Engineer: The target is a tetracycline repressor-like C-terminal domain-containing protein from Actinomycetes, and the site lies mostly along its helices.

Target sequence: MEQTCRFWHAERVVLRPLFGLAAVDREVAVRLAEREKWRGDQLAKLLGRLAAEKDAEVAIDPVSVLAGVVAVTSFPMYDALGVLADDPARAAGLVEHLVISLTG

Starting minibinder: QDKLEKIKEEIEELRKIVHSTDDPEEFFRNAFELSRIYGEILQKAVESGEFTPEEIKELYLFVLDISFAFQKKMVIMYRKYFDDLKNIYKEQ

Backbone model:
Amino acid sequence: MEQTCRFWHAERVVLRPLFGLAAVDREVAVRLAEREKWRGDQLAKLLGRLAAEKDAEVAIDPVSVLAGVVAVTSFPMYDALGVLADDPARAAGLVEHLVISLTG
Amino acid sequence: QDKLEKIKEEIEELRKIVHSTDDPEEFFRNAFELSRIYGEILQKAVESGEFTPEEIKELYLFVLDISFAFQKKMVIMYRKYFDDLKNIYKEQ
């Protein structure tokens, strides 16, 4: 998670205005949605490999787990962390804890 | 217009150089520096008042593509690293 949070931190000059603009500009919204779909597809593959390796009964519906992991690892979530977002290493600790809680 | 296209060309040339390596440490160091550079360029472009809102949007969408290319390469490099960590974790 640390490199993902470092990435969000480094890219916030680009991403914060674009996520804001996506609320009122369809072209921007479509472009960000394509990126988010790609990111979600990567996470779905990772979670599928982890579930197969654990061979464990899932307590939470897999669709909900994926949705949760996508949300807590997203740029809007990272940006919402306030002053913690200025320290990607500490932010990564929190995000990692949240992902572990969702996956199991 | 001509200024906008020159900016886009310069950023893309830097991206090509940065993305040409297979060494993760070299890539990440330079890719994060590229992020700082195009972030600074975007801020200056907005502050200058030289560009229309449509030109600014075009530049942001162009840089979004550069950011996405960085993200894609980061995932590829981390996929191998993540698999190695899973093997170490299982051995504990």

Analyst: All structures and outcomes here are computed rather than measured, with each effect judged by comparing modelled interfaces. Every round mutates the parent, meaning the best design so far.

Engineer: What does F32R+Y60R+L64H do to the binder in round 1?

Analyst: F32 rests on target R6, F7 and A10, Y60 on target V14, P17 and L18, and L64 on target L18, L32 and R35. Predicted binding is weaker. R32 loses target F7, R60 loses target V14, and H64 trades target L32 for R31. Polar side chains may suit these largely nonpolar patches poorly, though no single mutation can be blamed.

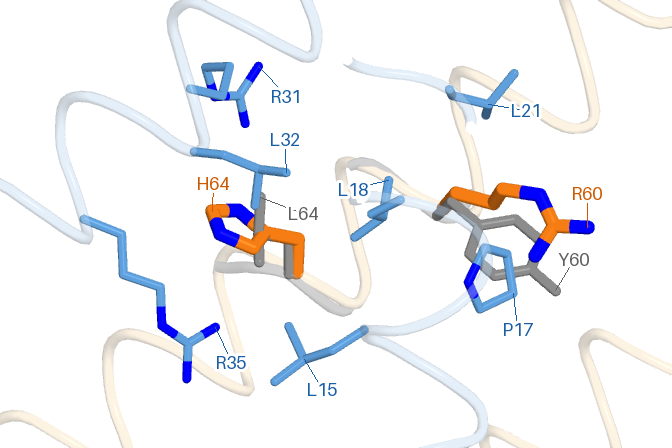
L64H and Y60R near target P17, L18, L32 and R35, with old side chains gray, new ones orange and target residues blue. Only one of the repeated predictions is pictured each time, with dashes for its possible hydrogen bonds; some don't hold up in repeat predictions, and the text doesn't count them.

Engineer: And round 2, L61M+D65S+F70Y?

Analyst: L61 contacts target E27, V28 and R31, D65 forms a salt bridge with that arginine, and F70 lies against target F7. The variant is expected to be a weaker binder. M61 keeps the packing but loses a backbone hydrogen bond, S65 only grazes target R31, and Y70 has no stable partner. Any of those losses could contribute.

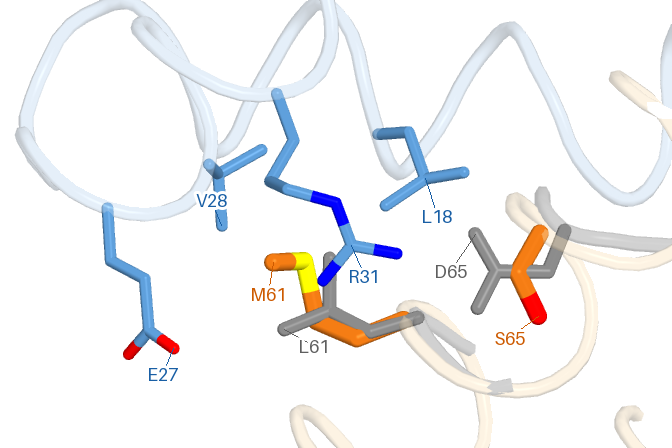
L61M and D65S beside target E27, V28 and R31.

Engineer: How does S35E+D65G+K86I fare in round 3?

Analyst: S35 hydrogen-bonds to target E11, D65 pairs with target R31, and loop residue K86 touches target L50 and bridges to E53, near R49. Predicted binding comes out weaker. Both salt bridges vanish, and E35 puts its negative charge beside target E11, so poorer charge matching is a likely cause.

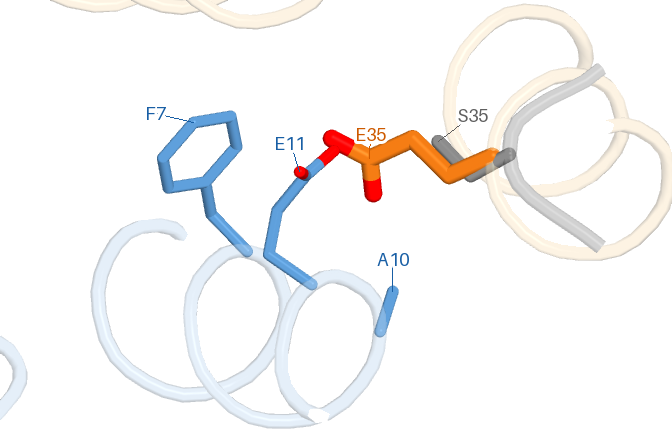
S35E beside target F7, A10 and E11.

Engineer: Round 4 is K86V alone. What happens?

Analyst: This replaces the lysine that meets target L50 and E53, and predicted binding is weaker. Valine touches target E53 but cannot pair with its charge, which suggests the salt bridge is useful in this parent.

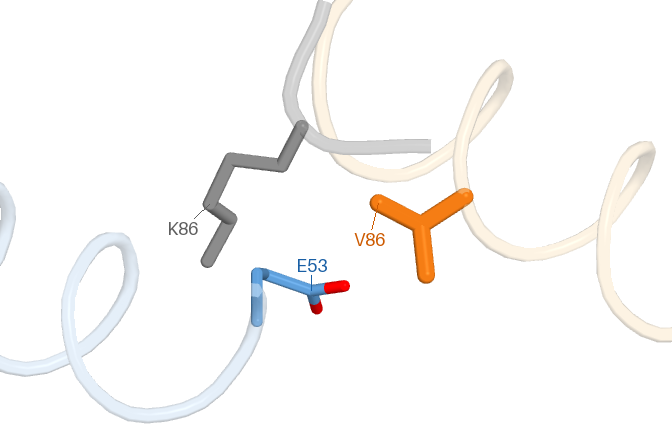
K86V near target E53, with the old binder laid onto the new pose.

Engineer: What about V63A in round 5?

Analyst: V63, on helix 3, sits against target V14. Predicted binding is about the same, so the starting design remains the parent. Alanine still reaches that valine, which may explain the tolerance.

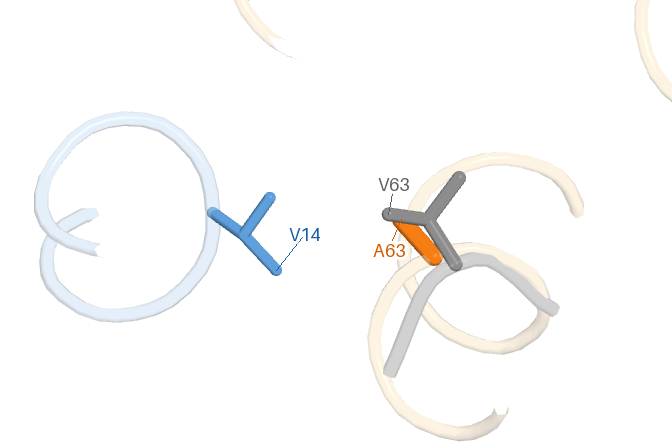
V63A beside target V14.

Engineer: Round 6 brings F70K+Q71H+Y78A, all on helix 3. What follows?

Analyst: F70 touches target F7, Q71 contacts target F7 and W38 and hydrogen-bonds to R35, and Y78 hydrogen-bonds to target Q3. This design is expected to be a stronger binder and becomes the parent. K70 forms a salt bridge with target E11, H71 keeps glutamine's partners and adds target W8, and A78 makes no lasting contact. The new charge pair or the ring's packing may outweigh that loss, but their shares are unknown.

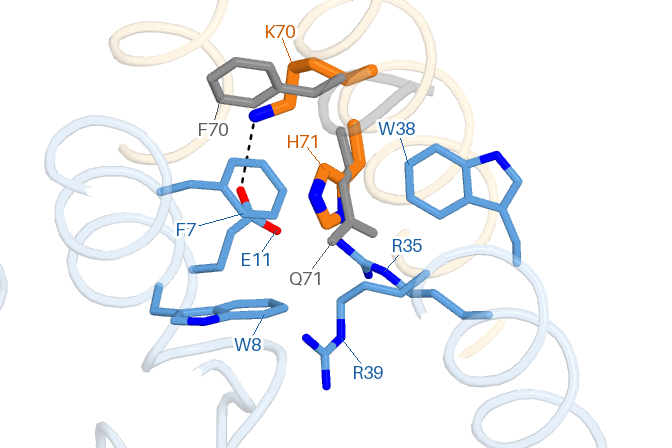
Q71H and F70K among target F7, W8, E11, R35 and W38.

Engineer: And K90G in round 7?

Analyst: K90, in the binder's tail loop, has no regular partner on the target. Predicted binding is essentially unchanged, and the parent stays. Glycine has no partner either, so probably little is at stake.

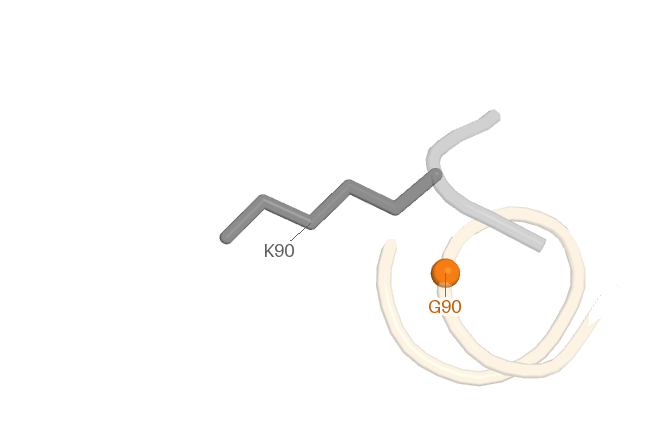
K90G, with the old binder laid onto the new pose and no target residue close enough to draw.

Engineer: What does L64H do by itself in round 8?

Analyst: L64 now lies against target L18, R31 and L32. The variant is expected to bind about as well, and is not kept. Histidine retains those neighbours and adds target R35, apparently standing in adequately here.

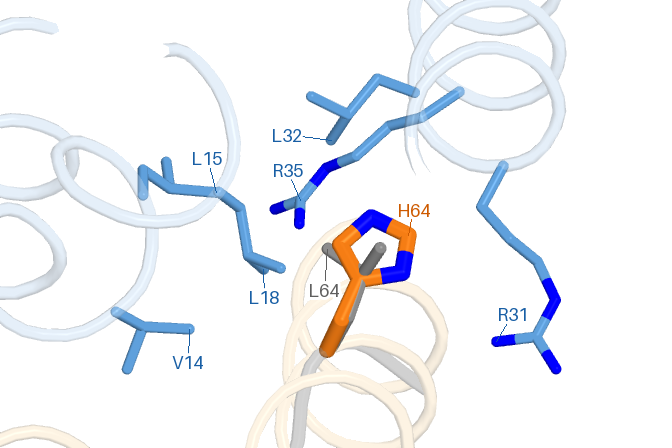
L64H among target L18, R31, L32 and R35.

Engineer: Round 9 is H19M+S67A+Q92L. How does it compare?

Analyst: H19 and Q92 lack consistent target contacts, while S67 hydrogen-bonds to target E11 and R35. Predicted binding is weaker. M19 stays out of the interface, L92 reaches target I100, and A67 cannot make serine's bonds. The missing hydroxyl is a plausible cause, though it is not isolated.

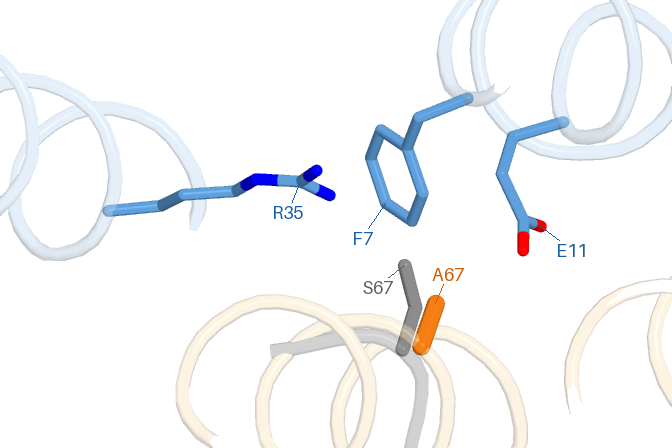
S67A near target F7, E11 and R35.

Engineer: And S35V in round 10?

Analyst: S35, on helix 2, touches target A10 and hydrogen-bonds to E11. A weaker binder is expected. Valine touches both residues without that bond. Together with S35E, this suggests the target's glutamate prefers a small hydrogen-bond donor here.

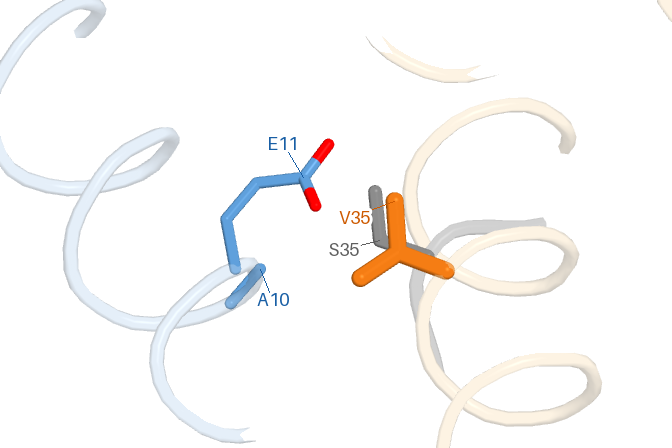
S35V beside target A10 and E11.

Engineer: What comes of Q43E+K90G+Q92L in round 11?

Analyst: Q43 leans on target V13, while K90 and Q92 have no settled contacts. Predicted binding is stronger, and all three mutations carry forward. E43 still meets target V13, G90 remains free, and L92 just brushes target M1. These contacts do not explain the gain.

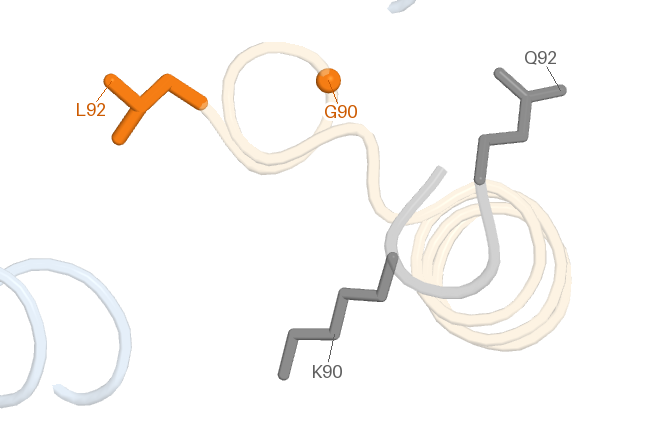
Q92L and K90G, with the old binder laid onto the new pose and no target residue close enough to draw.

Engineer: How about K70L in round 12?

Analyst: K70 holds a salt bridge to target E11. With leucine, predicted binding is stronger, making this the parent. L70 nestles against target F7, and binder H71 gains contact with target W8 and R39. Nonpolar packing seems worth more here than the charge pair, perhaps because target E11 already has hydrogen-bond partners.

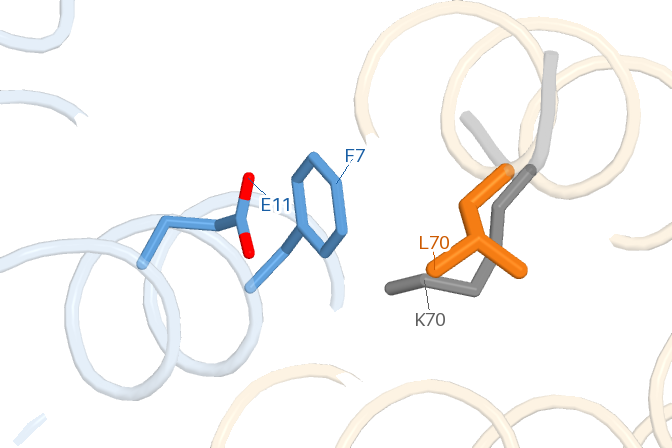
K70L beside target F7 and E11.

Engineer: Round 13 puts L64H into this parent. What is the result?

Analyst: L64 still touches target L18, R31 and L32. The variant is expected to be a far weaker binder. Histidine has the same partners as in round 8, while binder F28 and S35 lose packing elsewhere. The effect seems to depend on the surrounding sequence, and the local contacts do not explain it.

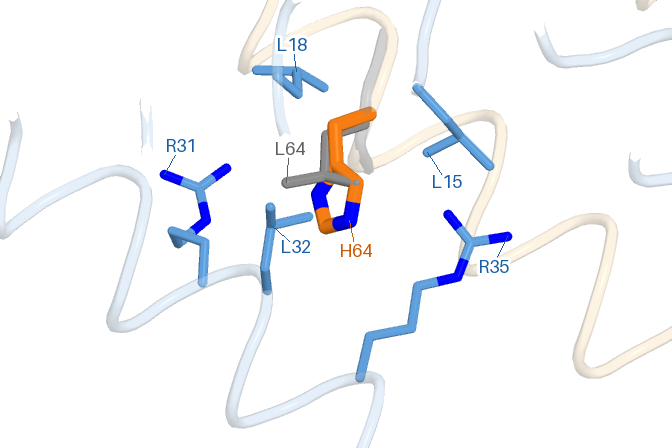
L64H among target L15, L18, R31, L32 and R35.

Engineer: And F32R+L64H+L85T in round 14?

Analyst: F32 covers target Q3, R6 and F7, L64 sits as before, and L85 touches target E53. Predicted binding is about level, so the parent stays. R32 hydrogen-bonds to target Q3 but lies near the positive R6, H64 again adds target R35, and T85 loses contact. The other mutations apparently offset L64H, though how is unclear.

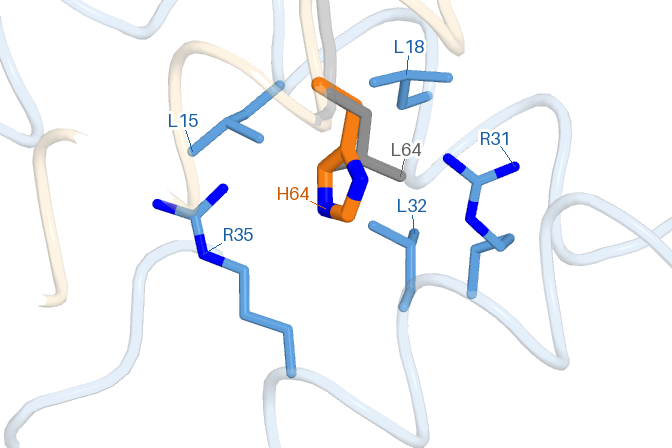
L64H near target L18, R31, L32 and R35.

Engineer: What does round 15, E43Y+K57V+Y89P, give?

Analyst: E43 touches target V13, and K57 forms salt bridges with target D25 and E27. Y89 lies among target L50, E96, V99 and I100, hydrogen-bonding to T103 and, backbone to backbone, to M1. Predicted binding is far weaker. Y43 disengages, while V57 and P89 only skim the target. Losing the charge pairs and the tail's aromatic anchor probably matters, but the effects cannot be separated.

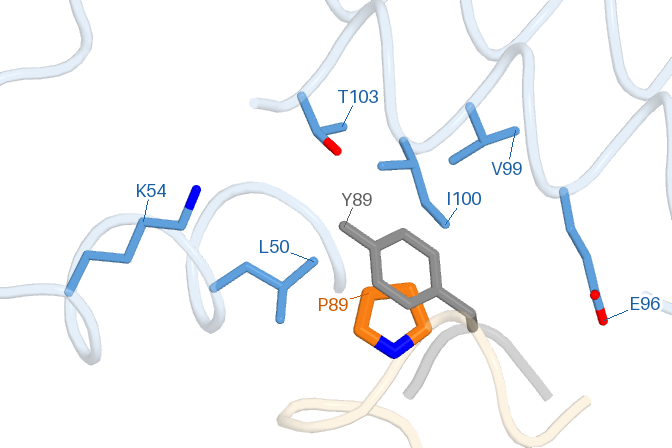
Y89P near target L50, E96, V99, I100 and T103.

Engineer: How does F32I+S67A+I88V do in round 16?

Analyst: F32 contacts target Q3, R6 and F7, S67 bonds to target E11 and R35, and I88 rests on target R49 and L50. A much weaker binder is expected. I32 touches target F7 and A10, A67 loses the hydrogen bonds, and V88 falls out of contact. Binder H71 also loses its bond to target R35. Smaller side chains may loosen the fit in several places, with S67A again a suspect.

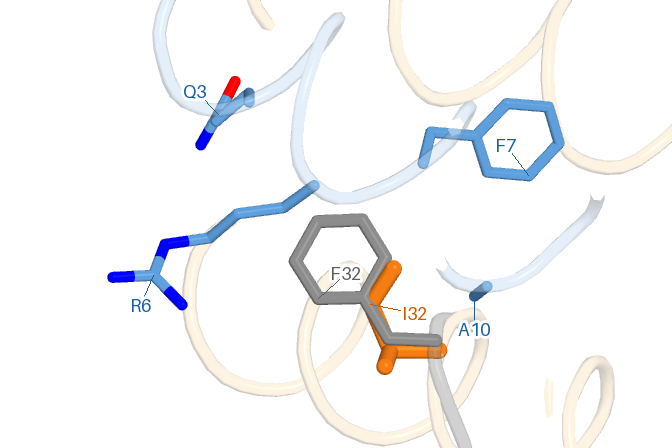
F32I beside target Q3, R6, F7 and A10.

Engineer: And R79S in round 17?

Analyst: R79, on helix 3, lies against target R49 despite their like charges. Predicted binding is far weaker. Serine finds no stable partner, and binder M74 and Y89 lose contact with target Q3 and E96 respectively. The long arginine may support the surrounding packing enough to outweigh any repulsion.

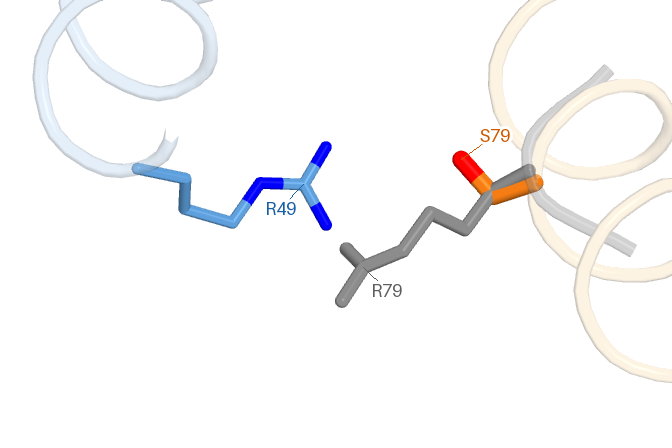
R79S near target R49.

Engineer: Which design is best overall?

Analyst: The one from round 12, which is expected to be a far stronger binder than the start and has a confidently predicted interface. Relative to the start, it carries Q43E+F70L+Q71H+Y78A+K90G+Q92L.

Final sequence: QDKLEKIKEEIEELRKIVHSTDDPEEFFRNAFELSRIYGEILEKAVESGEFTPEEIKELYLFVLDISFALHKKMVIMARKYFDDLKNIYGEL

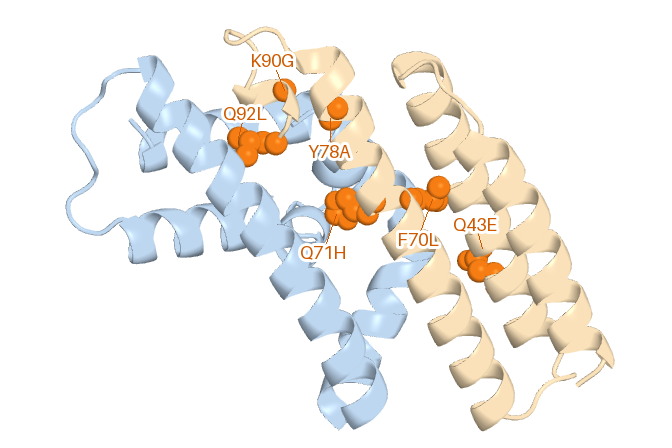
The final complex, with the target pale blue, the binder pale orange and side chains that differ from the start as orange spheres.

Engineer: So what does this target want from a binder?

Analyst: The predictions favor small hydrogen-bonding side chains surrounded by nonpolar packing. Binder S35 and S67 serve target E11, and S67 also serves target R35. Leucine at binder position 70 suits target F7 and outperforms lysine, while H71 fits among the target's aromatic rings, though its benefit is never isolated. Binder Y60 and L64 cover the patch around target L18.

They also favor keeping positive K57 opposite target D25 and E27, and negative D65 opposite target R31, although that evidence comes from combined mutations. The same caution applies to the bulky I88 and Y89 in the binder's tail. The long R79 has support from a single mutation.

The changes to avoid, by these predictions, are replacing those serines, stripping those charge pairs, and shortening R79 or the tail's anchors. Histidine at binder position 64 is risky, being tolerated in some sequences and very costly in another.